The target was alpha-ribazole phosphatase from Chloroflexota, an enzyme of vitamin B12 biosynthesis. The binder, a nanobody, was modelled against a helical face and its neighbouring strand and loops.

Target sequence: MFGLLLVRHGDTELNSTERYWGSTNVKLSDAGFRQAERLRDRLSTERIDAIYASDLSRASATAEIIASSHRLDVIICAELREMNFGELEGLTFNEISQLYPEVTELWLQRSPKLKYPGGESVDEFNSRVSQFVGRLKKHAPQETILIVAHSGSLRSLMCYLLGIGAERWWQFRLDLASLTILETYPPGAILNLLNDLSHLR

Starting nanobody: EVQLVESGGGVVQPGGSLRLSCAASGFEFSNYQMSWVRQAPGKGPEWVSRITGVVGIAYYADSVKGRFTISRDNSKNTLYLQMNSLRPEDTALYYCARWDARKRSIDSSSQGTLVTVSS

The predicted pose of the binder on its target:
Amino acid sequence: MFGLLLVRHGDTELNSTERYWGSTNVKLSDAGFRQAERLRDRLSTERIDAIYASDLSRASATAEIIASSHRLDVIICAELREMNFGELEGLTFNEISQLYPEVTELWLQRSPKLKYPGGESVDEFNSRVSQFVGRLKKHAPQETILIVAHSGSLRSLMCYLLGIGAERWWQFRLDLASLTILETYPPGAILNLLNDLSHLR
Amino acid sequence: EVQLVESGGGVVQPGGSLRLSCAASGFEFSNYQMSWVRQAPGKGPEWVSRITGVVGIAYYADSVKGRFTISRDNSKNTLYLQMNSLRPEDTALYYCARWDARKRSIDSSSQGTLVTVSS
Repeated sequence: MFGLLLVRHGDTELNSTERYWGSTNVKLSDAGFRQAERLRDRLSTERIDAIYASDLSRASATAEIIASSHRLDVIICAELREMNFGELEGLTFNEISQLYPEVTELWLQRSPKLKYPGGESVDEFNSRVSQFVGRLKKHAPQETILIVAHSGSLRSLMCYLLGIGAERWWQFRLDLASLTILETYPPGAILNLLNDLSHLR
Repeated sequence: EVQLVESGGGVVQPGGSLRLSCAASGFEFSNYQMSWVRQAPGKGPEWVSRITGVVGIAYYADSVKGRFTISRDNSKNTLYLQMNSLRPEDTALYYCARWDARKRSIDSSSQGTLVTVSS
């Protein structure tokens, strides 16, 4: 019925540390700002009828830059936040494996029962992302909607819309500042473009 | 509760400058686009300027472009309006406002501070 443009936020100040940053409000880097400008230029000729973004600044800043060429407001949606890793925020996978072996076991098994200590569960995460789809129901056919968010939340959204089990999230690659395009239909969606980076060349 | 408290109004000569401040509390300041609105005596409200939440992309009404500068400091939850080259027609009650992107309307505003430009 309507088109979805999915954008993963641009590069961040801490992106190169190989640490897990979910709910921690890591800022867009100078390189990330330039990536968002490339996305702005690429999308400037597209009809966009609404822009939604996660309330984490790396995503909302990317969205604000894109929106500047469309004269649209960015609608902030906390449902689009990245996974809240809780006590694991800022750790590498090796550090997590040593400090939280039980969590690591469930993580590698892709268990829906995984709950990050001090954070959220996989079920809670997937549930809030699926609730965001309810906000899209007000949009008419032929509209095109931009969503700027994170690797985890966008992959969860894709699994939901495509009718793929949420545990299969790992099968989609979404690089920083990538563009993915879906078309929604009453029983599901079509994936038209995945992880496109051509605007960054 | 959402609170917006402005300051910095007063009387100034034509060609002068004033800086308005708006302190915000009770909400996540960086999630919201903020605006300055003015209302001259006997007239309806006039949008002056707005600024985006995180990047701080600024937009201005034609009547103030080049003379006024909107800014924000998200670490202090404060919005500013630097007004230069003031003219008598800038005389108005100035207030800051929070924009609701979903409703496309102002959902909270301050009470206002009077700016008078006269010799």

Residues are numbered sequentially along each chain, not by an antibody scheme. Initially, the nanobody's CDR2 loop lay along the target helix bearing Ala61, Glu64, Ile65 and Ser68, while CDR3 reached target Asp73, Ile75 and Ile76. All structures and outcomes here were computed, and none was measured at the bench.

## Variant 1: Y59H

Y59H made predicted binding much weaker than that of the starting design. Binder Tyr59 had only grazed target Ser68, yet with histidine there the nanobody had no reliable placement. That faint contact did not explain so large a loss.

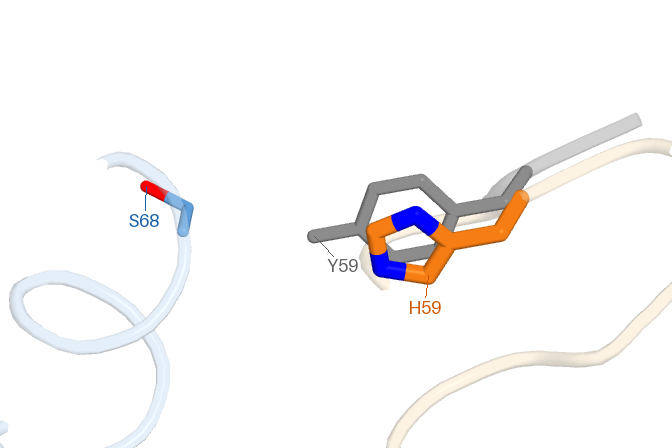
Y59H near target Ser68, with the old side chain in gray, the new one in orange and target residues in blue. In every panel, a dashed line is a polar contact in that particular model; the description keeps to bonds found in a majority of the models.

## Variant 2: Q33N, V55Q, A101H

Together, Q33N, V55Q and A101H were computed to be very unfavorable. Binder Val55 had nestled against target Phe33, Ala61, Glu64 and Ile65, Ala101 had rested on target Asp73 and Ile75, and Gln33 had skimmed Asp73. No convincing complex emerged. Larger polar groups may have suited these partly nonpolar surfaces poorly, though no single change could be blamed.

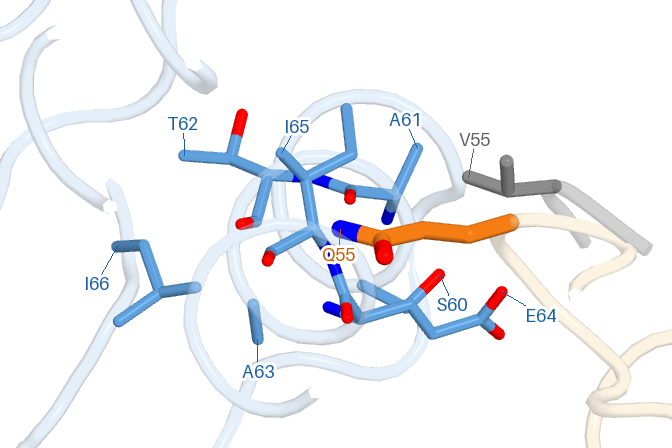
V55Q superimposed on the earlier design's pose, beside target Ala61, Glu64 and Ile65.

## Variant 3: R50Y, G53E, R102N

With R50Y, G53E and R102N, the nanobody was far less likely to bind, by the model. Binder Gly53 had hydrogen-bonded through its backbone to target Glu64, Arg102 had touched target Ile75 and bonded to the Ile76 backbone, and Arg50 had brushed target Asp73. Placing an acid near Glu64 might have caused repulsion, but the variant's placement was too uncertain to tell.

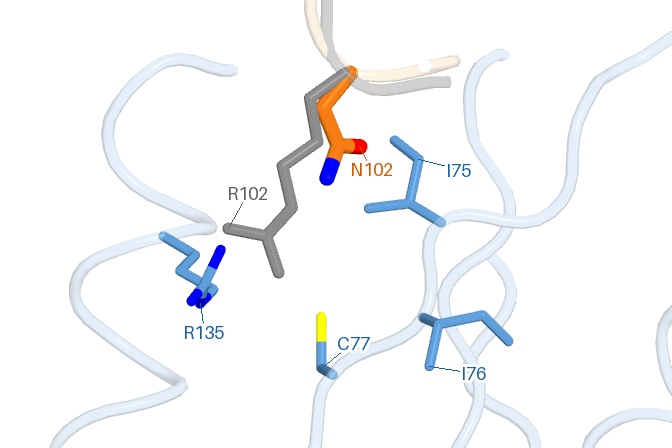
R102N overlaid on the earlier design's pose, with target Ile75, Ile76 and Arg135.

## Variant 4: V55A, R102E

V55A with R102E gave much stronger predicted binding and became the running best. Binder Arg102 had sat near target Arg135, positive beside positive. Glutamate gave up the bond to target Ile76 but stayed against Ile75 and formed salt bridges with Arg135 and Lys138.

Binder Ala55 no longer reached target Phe33 but kept valine's other contacts, and binder Ile57 gained packing against target Ile65. Turning repulsion into attraction was a plausible explanation, although neither change was tested alone.

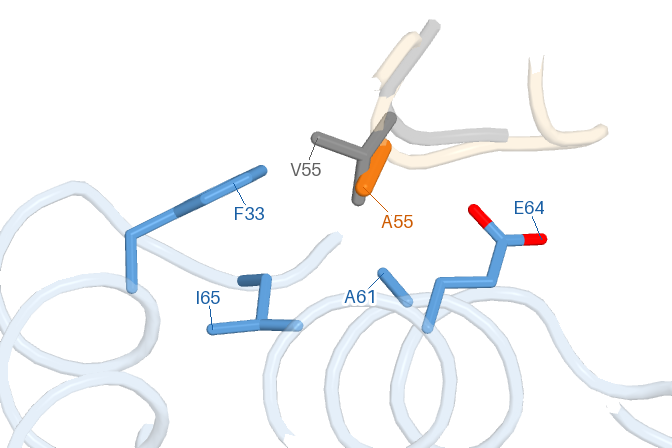
V55A among target Phe33, Ala61, Glu64 and Ile65.

## Variant 5: G53P

G53P weakened predicted binding. Proline leaned against target Glu64 but, lacking an amide hydrogen, could not donate a backbone hydrogen bond as glycine could. Binder Ala55 also lost contact with target Ile65, suggesting that the rigid ring had disturbed the loop.

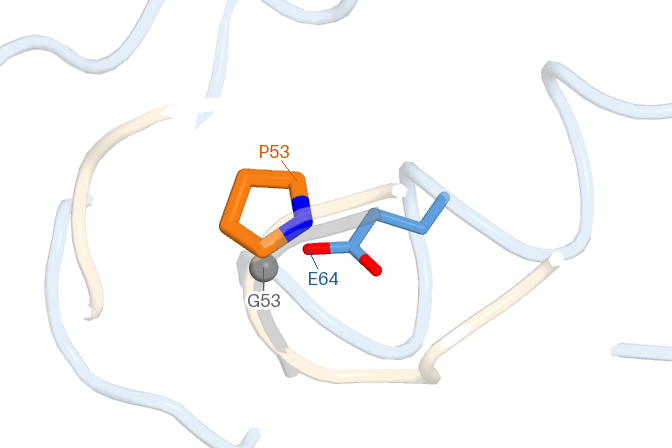
G53P beside target Glu64.

## Variant 6: N31L

N31L was computed to be favorable and was carried forward. In CDR1, Asn31 had hardly reached target Asp55 and Ile76, whereas leucine settled against Asp55. Even charged residues offer carbon atoms to pack against, so a closer fit probably accounted for the gain.

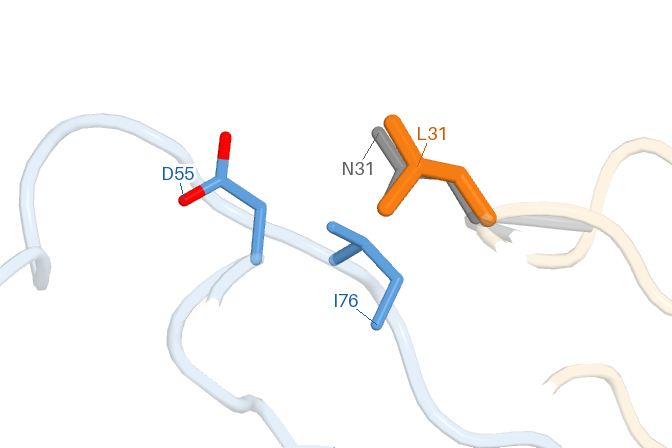
N31L with target Asp55 and Ile76.

## Variant 7: V54Y

By the model, V54Y left the nanobody less likely to bind. Tyrosine kept valine's packing against target Ser57 and Ala61 and its backbone bond to Glu64, and added contact with Ser60. The contacts did not explain the decline, though the ring may have been awkward to accommodate against the helix.

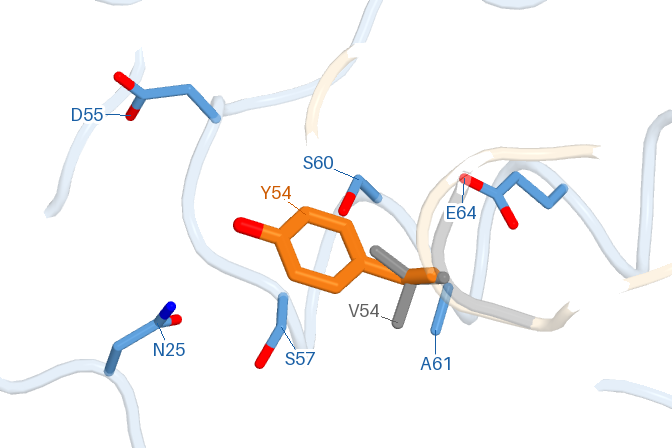
V54Y alongside target Ser57, Ser60, Ala61 and Glu64.

## Variant 8: R104K

R104K left predicted binding essentially unchanged and was not adopted. Neither arginine nor lysine held a lasting contact with the target, and the swap preserved the positive charge.

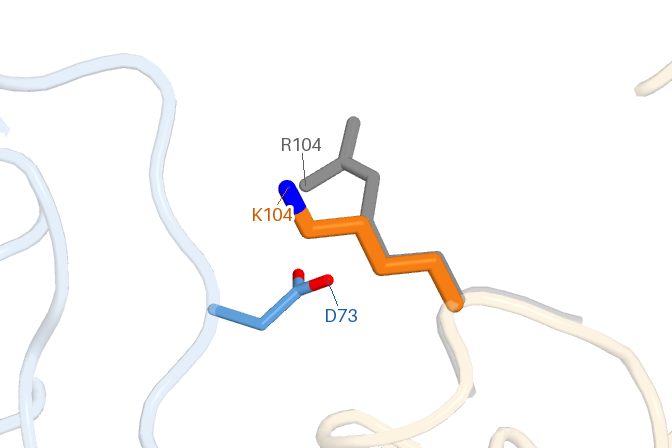
R104K shown with target Asp73.

## Variant 9: G53N, A101T, R104N

Predicted binding was far weaker after G53N, A101T and R104N. Binder Asn53 lost the backbone bond to target Glu64, Thr101 kept target Asp73 but lost Ile75, and Asn104 merely skimmed Asp73. Elsewhere, binder Leu31 left target Asp55 and binder Glu102 lost its bridge to target Lys138. A new hydrogen bond from binder Gln33 to Asp73 apparently could not offset this widespread loosening.

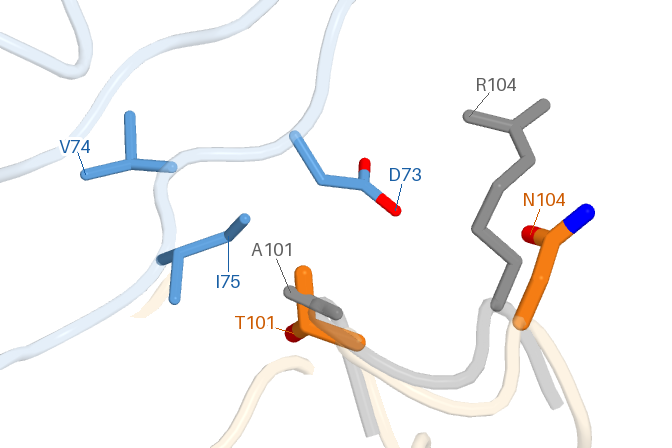
A101T and R104N with target Asp73, Val74 and Ile75.

## Variant 10: I57M, Y59S

The pair I57M and Y59S was computed to be strongly unfavorable. Binder Ile57 had lain against target Ile65 and Ser68, which methionine only brushed, and Ser59 lost tyrosine's faint touch on Ser68. Flexible methionine may have fitted less snugly than branched isoleucine, but replacing Tyr59 had already been costly in variant 1.

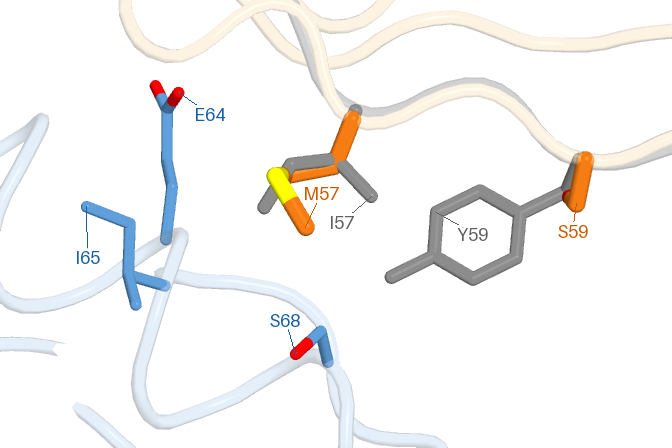
I57M and Y59S near target Glu64, Ile65 and Ser68.

## Variant 11: E102Q

E102Q made the nanobody much less likely to bind, according to the model. Glutamine, similar in size but neutral, lost the salt bridges to target Arg135 and Lys138 and scarcely met Ile75. Binder Ala101 also slipped off Ile75, and binder Arg50 lost a salt bridge it had by then formed with target Asp73. This lone change suggested that the negative charge helped anchor the surrounding interface.

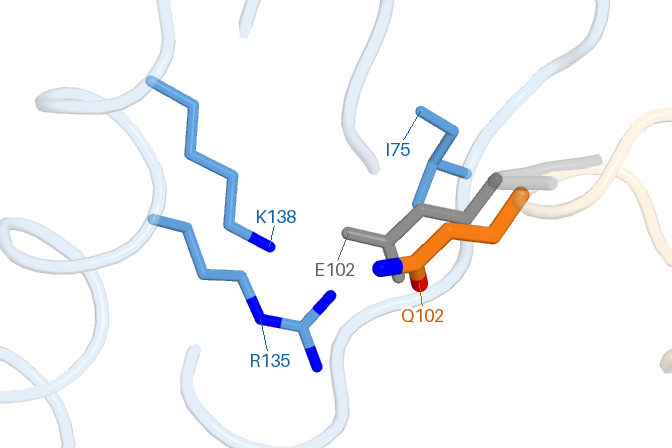
E102Q with target Ile75, Arg135 and Lys138.

## Variant 12: A101Y

A101Y sharply weakened predicted binding. Alanine's methyl group had fitted against target Asp73 and Ile75, and with tyrosine no dependable arrangement was found. There was probably too little room, consistent with the combinations containing histidine or threonine here.

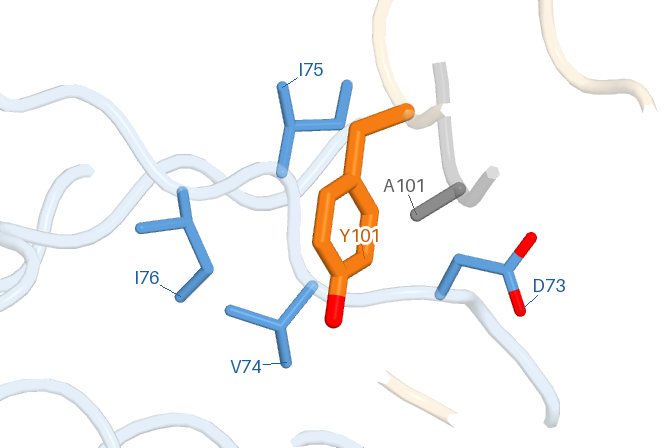
A101Y beside target Asp73, Val74, Ile75 and Ile76.

## Variant 13: T52N, A55V, I57H

Combining T52N, A55V and I57H was computed to be highly unfavorable. Binder Thr52 had both touched and hydrogen-bonded to target Glu64, while Ala55 and Ile57 had rested on the same helix. The variant could not be placed with confidence. Since Val55 had been accommodated in the starting design, suspicion fell more on the other changes.

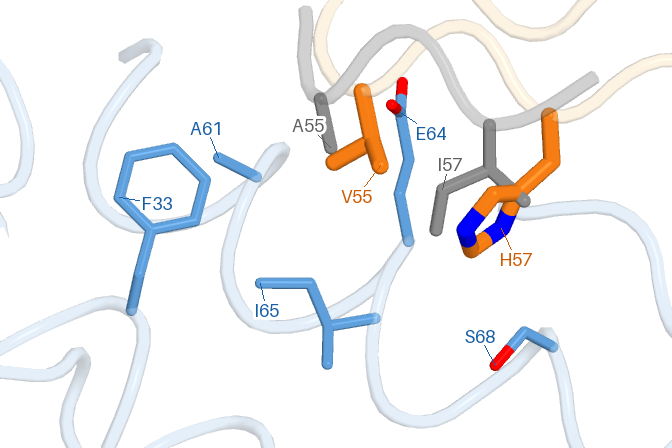
A55V and I57H with target Phe33, Ala61, Glu64, Ile65 and Ser68.

## Variant 14: G53R, K103R, R104K

G53R, K103R and R104K made binding far less likely, by the model. Binder Arg53 traded the backbone bond to target Glu64 for hydrogen bonds to Ser60 and the Asp55 backbone, plus packing against Ile76. Meanwhile, binder Leu31, Ala55 and Ala101 lost their packing against target Asp55, Ile65 and Ile75, respectively. Binder Arg103 and Lys104 made little or no contact, so the long Arg53 may have found new partners at its neighbours' expense.

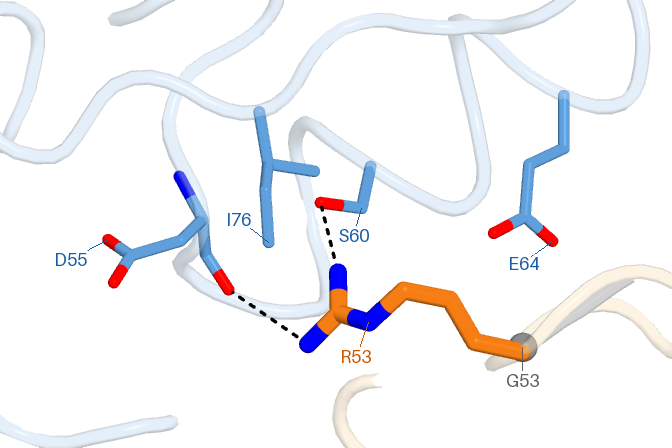
G53R among target Asp55, Ser60, Glu64 and Ile76.

## Variant 15: G53Q, R104K

With G53Q and R104K, predicted binding stayed about level, and the running best was retained. Binder Gln53 lay against target Glu64 in place of the backbone bond, and Lys104 remained unengaged. Binder Gln33 gained a hydrogen bond to target Asp73, while binder Ala55 lost target Ile65. These shifts may have balanced out, so glycine did not appear indispensable.

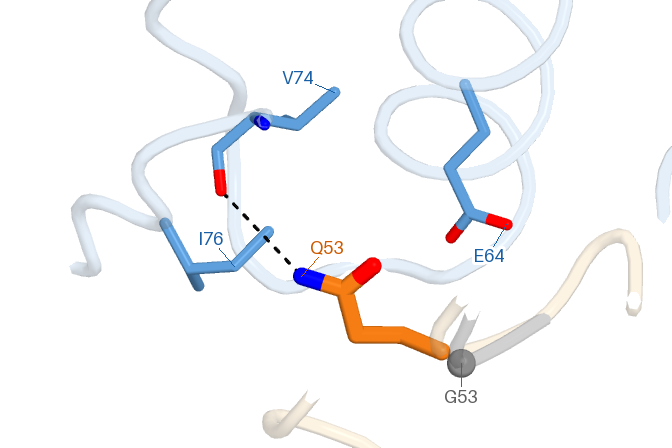
G53Q with target Glu64, Val74 and Ile76.

## Variant 16: A55L, G56L, R104A

The changes A55L, G56L and R104A produced much weaker predicted binding. Binder Ala55 had sat against target Ala61, Glu64 and Ile65, Gly56 had just reached Glu64, and Arg104 had lacked a stable partner. No trustworthy complex was modelled, perhaps because adjacent leucines crowded the helix or the loop needed glycine's flexibility.

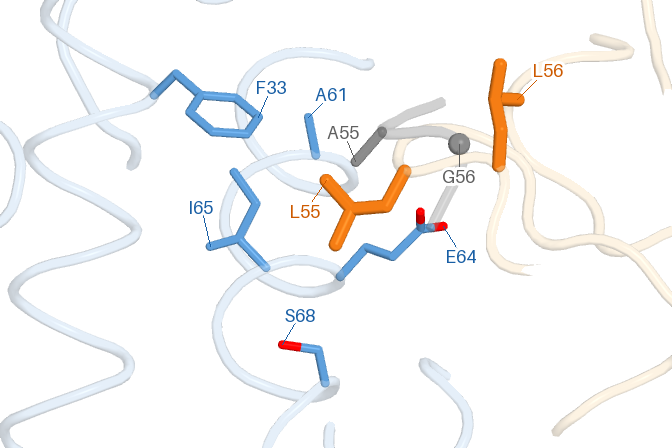
A55L and G56L near target Phe33, Ala61, Glu64, Ile65 and Ser68.

## Variant 17: Q33A, R50K, R104K

Q33A, R50K and R104K strengthened predicted binding, and all were kept. Binder Lys50 preserved arginine's salt bridge to target Asp73, Ala33 gave up a marginal contact with that residue, and Lys104 picked one up. These contacts did not clearly explain the gain. R104K alone had been neutral, so smaller side chains at positions 33 and 50 might have eased the fit around Asp73.

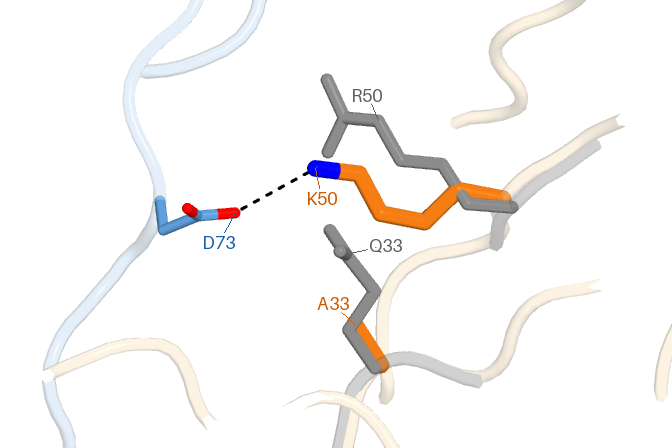
R50K and Q33A beside target Asp73.

## What the predictions favored

Variant 17 was the best design overall, with far stronger predicted binding than the start and a confidently modelled interface. It carried N31L, Q33A, R50K, V55A, R102E and R104K.

Final sequence: EVQLVESGGGVVQPGGSLRLSCAASGFEFSLYAMSWVRQAPGKGPEWVSKITGVAGIAYYADSVKGRFTISRDNSKNTLYLQMNSLRPEDTALYYCARWDAEKKSIDSSSQGTLVTVSS

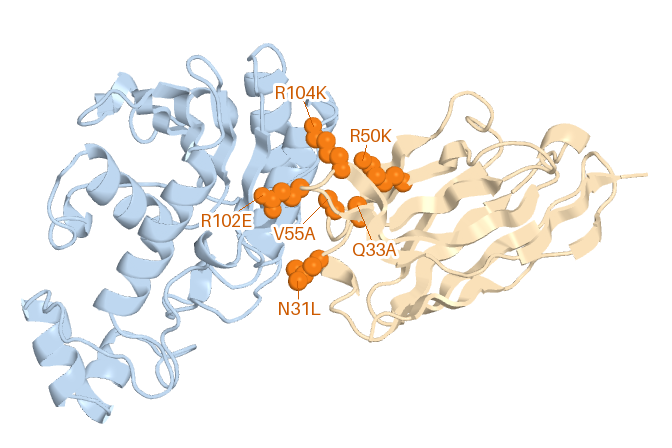
The whole final complex, with the target in pale blue, the binder in pale orange and side chains that differ from the start as orange spheres.

The predictions favored matching the target's charges: an acid at binder position 102 facing Arg135 and Lys138, and a base at position 50 facing Asp73, which binder Trp99 also hydrogen-bonded. Target Glu64 was held by binder Thr52 and the backbone of residues 53 to 55. Nonpolar side chains completed the binder's fit, with leucine at 31, valine at 54, and alanine at 55 and 101.

The predictions argued against a neutral or positive residue at 102, proline at 53, tyrosine at 54 or 101, and replacing Tyr59. Bulk at 55 and 56 and replacing Ile57 also looked risky, though these were tried only in combinations. At 53, glycine was the safest choice and glutamine was tolerated.